Q: What surface of the target does this antibody Fv cover?

A: It lies across helices, strands and loops of a winged helix-turn-helix domain-containing protein from Serratia fonticola.

Q: The target sequence is: MSFKVVSLNETQSRLLTCLLTNRTSAVIYKDDIMKSVWDEFNLSSSNQRLWQTVNELRKKLSFIGLPDDFIANVRGMGYALNNSKIGSLHIT

The starting binder is: VH: EVQLVESGGGLVQPGGSLRLSCAASGFTLSSYGITWVRQAPGKGLEWIGYINLAFDVTYYASWAKSRSTISRDTSKNTVYLQMGSLRAEDMAVYYCARFISLGSPGMDAWGQGTTVTVSS VL: AIRMTQSPSSFSASTGDRVTITCQASESVSGLLSWYQQKPGKAPKLLIYYNSKLQSGVPSRFSGSGSGTDFTLTISSLQPEDFATYYCAQEFDGDSYSFVFGGGTKVEIK

The two are predicted to dock like this:
């Protein structure tokens, strides 16, 4: 049995935690994500930096077998987790 | 069966306006995003704007924003496109289309289009 | 605004040929690219979304690839029903939502 492993930097870890903590929300708004991932850690944030970090996180999650649509864009507003895909991700 | 049917096309005069309808059947609009796209004769596809009924938000192409309104009537499962100050370049087939789901890219259902002709 | 440049604008091919169509974004974008097929007098039909995910009911001879600014649609063995115009489309969801089609690529019978 083999496992694929990725490492996340601190920002990517906080982003994933933010998304998972809010996994039942219809939308996790950009401003709320930027607040919890960057602003509360005295880091500057922007929509472009959020966009880039989500893309990088998607690539790492795809490498370990999650589908490309696990982190869905809610157009112009923010992000959501695809709830049908959470059943394939076991977190303990 | 999923269907989208555009209507309201026809002959309009320069400087006039259009009001197109996109009637949905086989699904409930409020669970999807709807896009308006047009195609001038012999030309490519051009995005006009987008509406998401679940979140009551709209977005427009920069060229369309000043003279276009996308709206809805949820009681009729219908989306509308209104556009004013029409010009010859607005002559096109107008399509409505829906995205696959709430946040997935790609328009998986399209109407057959309605034709707008701008007379001189 | 993001521009999508599609190439070639048209070309001729024979049944059985491997066909590659390219689409280039004016800025680096993330995984919201899709590909459409349009036959004369018909509405477009979705082929590929998320750069490379095949839409249900689309033959496996179609594939998409690419990232950043450069994207390709490949038809591994062209069939008679594949003579059509193909469009890429890119969503951009940063400060504001936008959506852009490429100019199209017409695949004609040789």
């Amino acid at each position: 049995m083999s496992f694929k492993v990725v490492s996340l930097n601190e920002t990517q870890s906080r982003l994933l935690t933010c998304l998972l903590t809010n996994r039942t929300s219809a939308v996790i708004y950009k401003d709320d994500i930027m607040k919890s991932v960057w602003d509360e850690f005295n880091l500057s944030s922007s929509n472009q930096r959020l966009w880039q970090t989500v893309n990088e996180l998607r690539k790492k999650l795809s490498f370990i077998g999650l589908p490309d649509d696990f982190i869905a864009n809610v157009r112009g507003m923010g992000y959501a987790l695809n709830n049908s895909k959470i059943g394939s991700l076991h977190i303990t | 069966e999923v269907q989208l049917v555009e209507s309201g096309g026809g002959l309009v005069q320069p400087g006039g306006s259009l009001r197109l309808s996109c009637a949905a059947s086989g699904f409930t609009l409020s669970s999807y995003g709807i896009t308006w796209v047009r195609q001038a004769p012999g030309k490519g596809l051009e995005w006009i704007g987008y509406i998401n009924l679940a979140f009551d938000v709209t977005y427009y192409a920069s060229w369309a924003k000043s003279r276009s309104t996308i709206s809805r009537d949820t009681s009729k499962n219908t989306v509308y496109l209104q556009m004013g100050s029409l010009r010859a370049e607005d002559m096109a087939v107008y399509y409505c289309a829906r995205f696959i789901s709430l946040g997935s890219p790609g328009m998986d259902a399209w109407g057959q289009g309605t034709t707008v002709t701008v007379s001189s | 605004a993001i521009r999508m440049t599609q190439s070639p604008s048209s070309f001729s091919a024979s049944t059985g040929d491997r066909v590659t169509i390219t689409c280039q974004a004016s800025e680096s974008v993330s995984g919201l690219l899709s590909w459409y097929q349009q036959k004369p007098g018909k509405a477009p039909k979705l082929l590929i979304y998320y750069n490379s995910k095949l839409q249900s009911g689309v033959p496996s001879r179609f594939s998409g690839s690419g990232s950043g600014t450069d994207f390709t649609l490949t038809i591994s063995s062209l069939q008679p029903e594949d003579f059509a115009t193909y469009y890429c489309a890119q969503e951009f969801d940063g400060d504001s939502y936008s959506f852009v089609f490429g100019g199209g690529t017409k695949v004609e019978i040789k």

How should I read the comparisons?

A: Every structure and outcome comes from computational prediction, not measurement. Binder residues carry HC or LC, for heavy or light chain, and all others are the target's. Numbering runs sequentially along each chain.

Q: Would HC V57T bind better or worse than the starting design?

A: Better, by prediction, so it becomes the running best. In CDR-H2, HC Val57 rests against Met77, and threonine does too. It has a similar shape and adds a hydroxyl, but the contacts don't explain the gain.

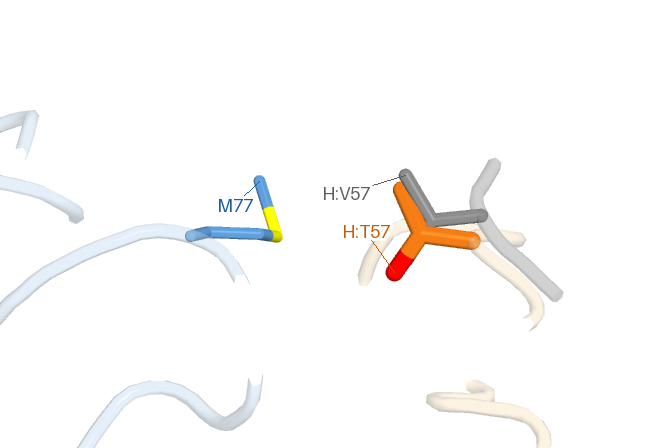
HC V57T beside Met77, with the old side chain gray, the new one orange and the target's residues blue. Here and below, any dashes link polar atoms that lie close in one sampled model; the text counts only contacts that most of the models share.

Q: So if I introduce LC D93S, does binding go down?

A: Yes, predicted binding drops sharply. LC Asp93 in CDR-L3 forms a salt bridge with Lys30 and leans on Trp51, while the variant cannot be placed reliably. Serine is shorter and neutral, so losing the charge pair is a plausible cause.

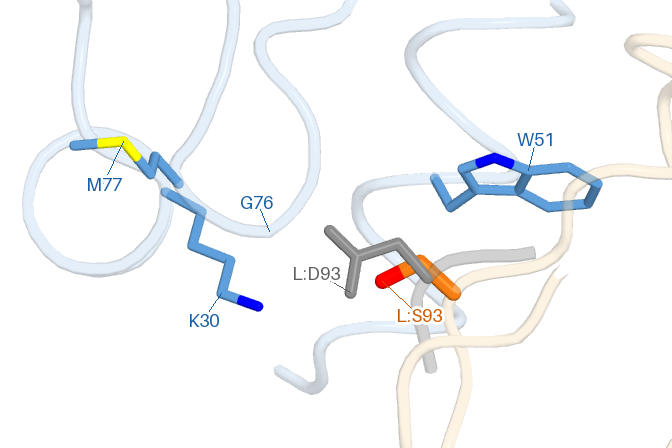
LC D93S with Lys30, Trp51, Gly76 and Met77.

Q: What would you anticipate from HC F55L + HC P105N + LC D95I?

A: A large predicted decline. HC Phe55 in CDR-H2 covers Val27, Val74 and Met77, whereas HC Pro105 only grazes Arg75, and LC Asp95 Asn47. The variant has no dependable pose. Leucine may underfill that hydrophobic patch, but the swaps aren't separated.

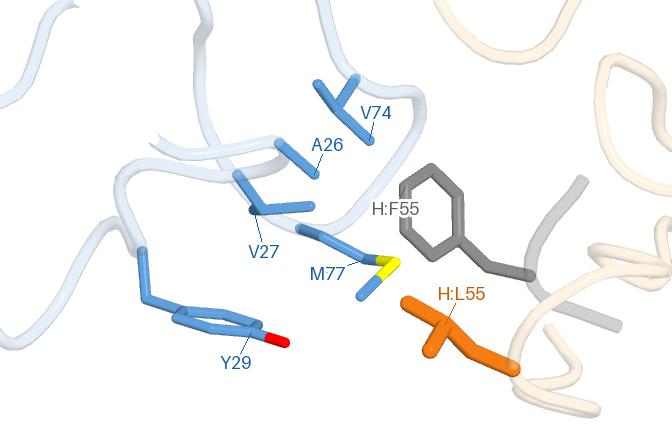
HC F55L with Val27, Val74 and Met77.

Q: Does LC E27P + LC G94V cost us anything?

A: Yes, much of the predicted binding, and the pose becomes uncertain. LC Glu27 in CDR-L1 hardly reaches Gln48, while the LC Gly94 backbone in CDR-L3 hydrogen-bonds to Asn47. Proline and valine both restrict the backbone, so either might distort its loop.

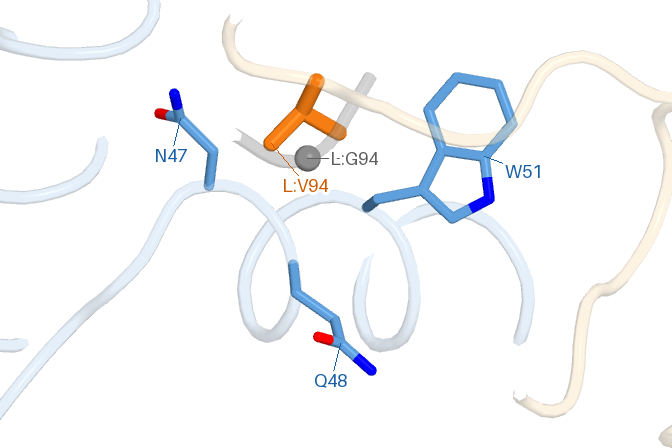
LC G94V laid onto the earlier design's pose, near Asn47, Gln48 and Trp51.

Q: Is it true that LC N51D + LC Q55H would leave binding unaffected?

A: No, modelled binding rises, and both CDR-L2 swaps carry forward. LC Asn51 has no lasting partner, but aspartate forms a salt bridge with Lys59 on a target helix. Neither residue at LC 55 engages the target steadily, so the bridge is the likelier cause, though it isn't isolated.

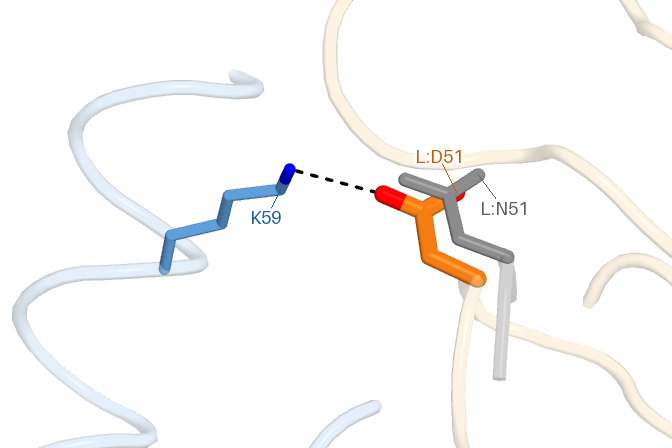
LC N51D with Lys59.

Q: Rank LC S30F + LC D51N + LC F92V against the running best.

A: The running best is predicted to bind far more strongly. LC Phe30 in CDR-L1 keeps serine's backbone bond to Asn55 and adds packing there and on Gln52, and LC Tyr50 gains a bond to the Asp68 backbone. But the Lys59 bridge disappears, and where LC Phe92 in CDR-L3 covers Gln48 and Trp51, valine just brushes Trp51. Those losses seem to dominate.

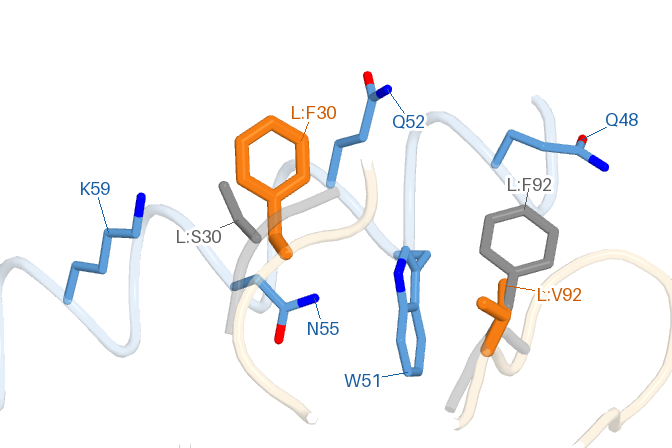
LC S30F + LC F92V with Gln48, Trp51, Gln52 and Asn55.

Q: Would HC F99L + HC L102E bind better or worse?

A: Worse, by prediction. In CDR-H3, HC Leu99 lies against Arg75 as phenylalanine does. However, HC Glu102 finds no stable partner, and the backbone hydrogen bonds from HC 102 and HC Ser104 to Arg75 vanish, suggesting a looser hold on that arginine.

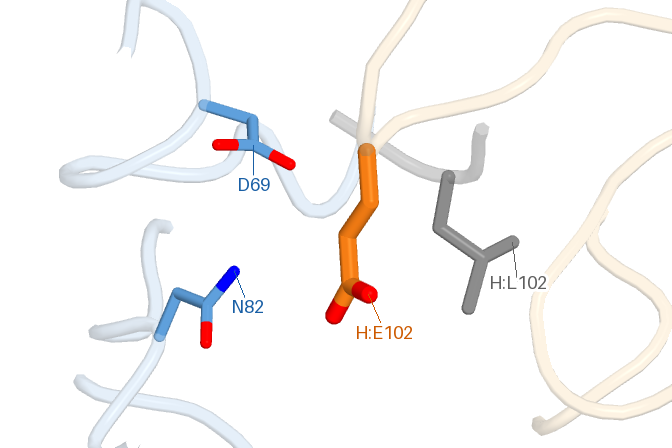
HC L102E near Asp69 and Asn82, with the old binder laid onto the new pose.

Q: If I introduce HC A54Y + LC S96G, does binding go down?

A: Yes, computed binding falls steeply. Neither position, in CDR-H2 and CDR-L3 respectively, touches the target consistently before or after, so contacts don't explain it. Glycine might make its loop too flexible.

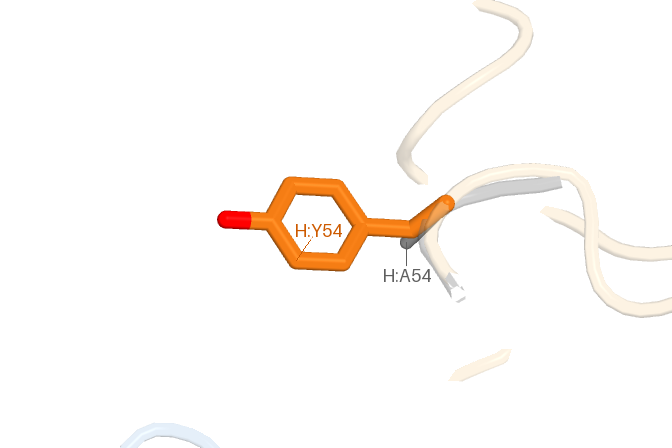
HC A54Y, with no target residue close enough to draw.

Q: What would you expect from HC Y50H + HC F99I?

A: A large predicted decline. HC Tyr50 in CDR-H2 presses against Arg75, which the smaller histidine scarcely reaches. HC Ile99 retains phenylalanine's contact with Arg75, but HC Leu102 and HC Ser104 lose their backbone bonds to it. The pocket around the arginine seems to loosen, and a new bond from LC Tyr50 to the Asp68 backbone doesn't compensate.

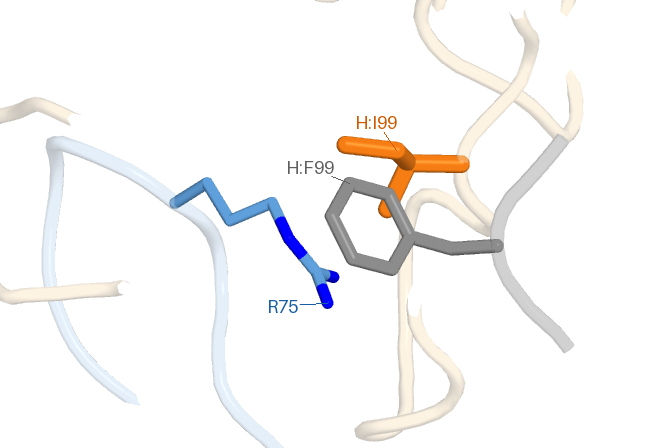
HC F99I with Arg75.

Q: Does HC T57V + HC L102I + LC D51N cost us anything?

A: Yes, the predicted loss is large. HC Val57 meets Met77 more fully than threonine now does. HC Ile102 trades leucine's backbone bond to Arg75 for packing on Val74, while HC Asn52, HC Ile100 and HC Ser101 gain hydrogen bonds with Arg75. Neutral LC Asn51 gives up the Lys59 bridge, which may outweigh those additions.

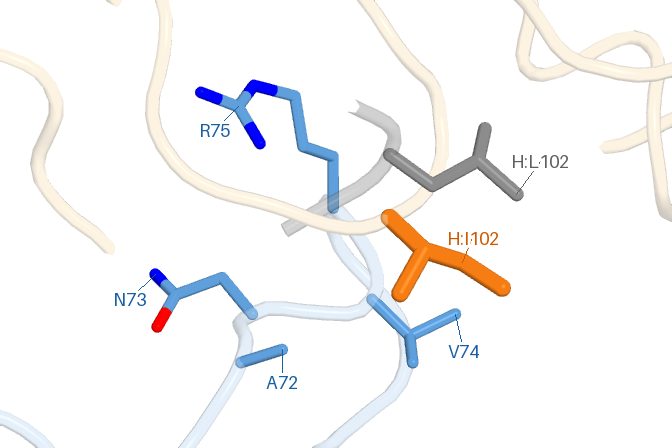
HC L102I with Ala72, Asn73, Val74 and Arg75.

Q: Would HC A54Y + HC F99D + LC S30G leave binding unaffected?

A: No, predicted binding rises, making this the running best. HC Tyr54 reaches His90, which alanine doesn't. HC Asp99 replaces packing on Arg75 with a salt bridge, and LC Gly30 keeps the backbone bond to Asn55. HC Tyr59 shifts its hydrogen bond from the Gly76 backbone to that of Arg75. Pairing the arginine's charge plausibly helps, but no swap earns sole credit, and the same tyrosine fares badly alongside LC S96G.

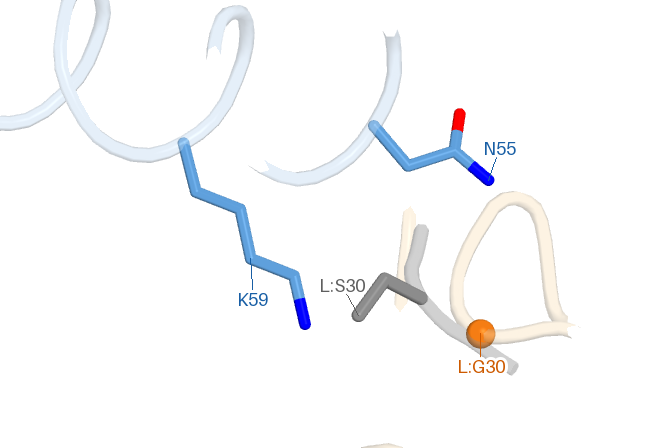
LC S30G with Asn55 and Lys59.

Q: Which binds more strongly, HC F55L + HC G103E + LC Y50T or the running best?

A: The running best, by a wide predicted margin. HC Phe55 spans Ala26, Val27, Val74 and Met77, while leucine keeps only Met77. LC Tyr50 in CDR-L2 lies across Arg58, Asp68 and Asp69, all lost with threonine. HC Glu103 keeps a backbone bond to Asn73 and adds packing there and on Ala72, but HC Tyr54 leaves His90 and HC Tyr59 leaves Arg75. The smaller side chains probably cannot replace those broad rings.

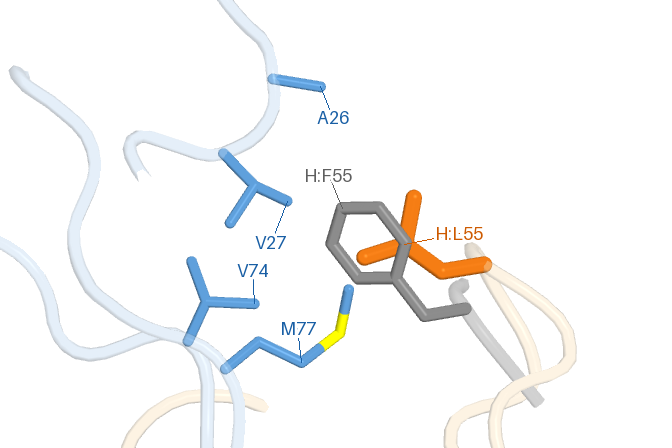
HC F55L with Ala26, Val27, Val74 and Met77.

Q: Would HC Y54W + HC D99R bind better or worse?

A: Far worse, by prediction. HC Tyr54 rests on His90 and HC Asp99 pairs with Arg75, but this round yields no trustworthy pose to compare. Arginine facing Arg75 would likely be repelled, and tryptophan's bulk may also matter.

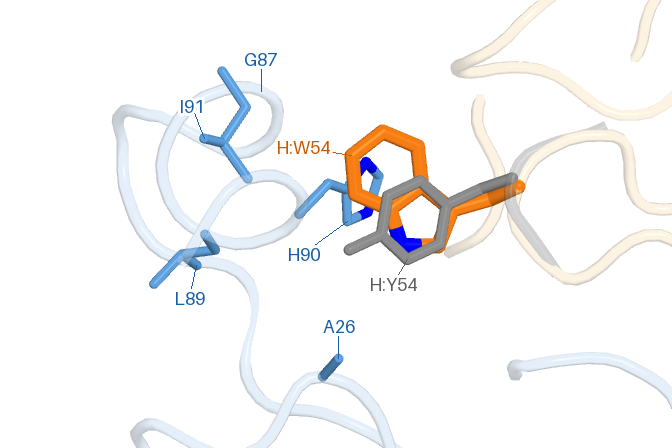
HC Y54W laid onto the earlier design's pose, near Ala26, Leu89 and His90.

Q: If I introduce HC Y59R + HC D99Y + LC D51N, does binding go down?

A: Yes, modelled binding drops a long way. In CDR-H2, HC Arg59 touches Gly76 and bonds to its backbone, but lacks tyrosine's hold on Arg75. HC Tyr99 meets Arg75 without a salt bridge, LC Asn51 releases Lys59, and contacts with His90, Asn73 and Gln52 are lost elsewhere. Removing acids and adding a base probably suits these positive target residues poorly.

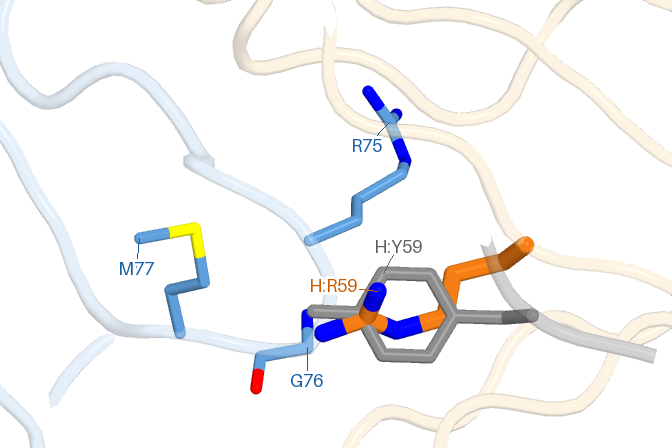
HC Y59R with Arg75, Gly76 and Met77.

Q: What would you anticipate from HC Y54F + LC L32V?

A: Essentially no predicted change, so the running best stays. HC Phe54 leaves His90 and only skims Ala26. In CDR-L1, LC Val32 keeps leucine's contact with Trp51 but not Asn73. New hydrogen bonds, from LC Tyr50 to Arg58 and LC Asp93 to Asn73, may offset these and other losses.

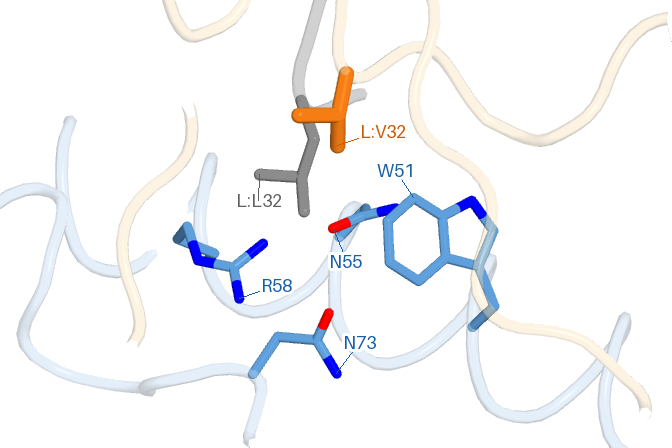
LC L32V with Trp51, Asn55, Arg58 and Asn73.

Q: Does LC G94N cost us anything?

A: Yes, a great deal of predicted binding. Asparagine keeps the backbone bond that glycine now makes to Lys30, adds one to Asn47 and touches Gln48. Yet LC Phe92 loses Gln48, and the backbone bonds from LC Ser28 to Gln52 and LC Val29 to Trp51 disappear. A side chain here seems to unsettle its neighbours, which also fits the earlier round with valine.

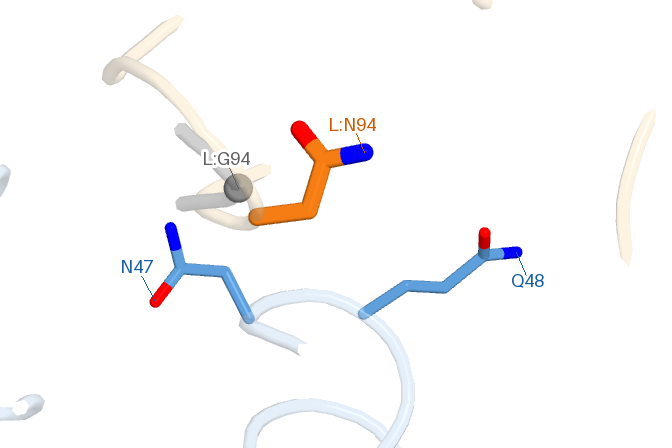
LC G94N with Asn47 and Gln48.

Q: Which design comes out best overall?

A: The one carrying HC A54Y + HC V57T + HC F99D + LC S30G + LC N51D + LC Q55H. It is predicted to bind far better than the start, with a confidently modelled interface.

Its sequence is: VH: EVQLVESGGGLVQPGGSLRLSCAASGFTLSSYGITWVRQAPGKGLEWIGYINLYFDTTYYASWAKSRSTISRDTSKNTVYLQMGSLRAEDMAVYYCARDISLGSPGMDAWGQGTTVTVSS VL: AIRMTQSPSSFSASTGDRVTITCQASESVGGLLSWYQQKPGKAPKLLIYYDSKLHSGVPSRFSGSGSGTDFTLTISSLQPEDFATYYCAQEFDGDSYSFVFGGGTKVEIK

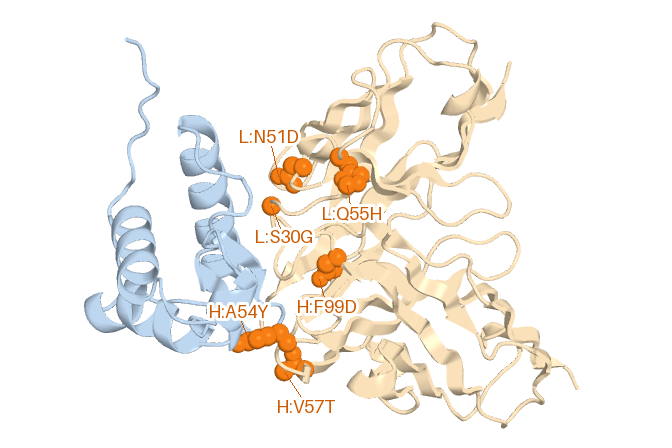
The whole final complex, with the target pale blue, the binder pale orange and side chains that differ from the start as orange spheres.

Q: What does this target want from a binder?

A: The predictions favor acids facing its basic residues: HC Asp99 and LC Glu91 at Arg75, LC Asp51 at Lys59, and LC Asp93 at Lys30. Around Arg75, they favor a pocket of HC Tyr50, HC Tyr59, LC Tyr97 and the CDR-H3 backbone. They also favor broad aromatic rings: HC Phe55 on the hydrophobic patch, LC Phe92 on Trp51, and LC Tyr50 beside Asp68.

They disfavor shrinking those rings, neutralizing the acids, putting positive charge near Arg75, or giving LC Gly94 a larger side chain. Most swaps come in groups, so the case for keeping a residue is most direct at LC Asp93 and LC Gly94.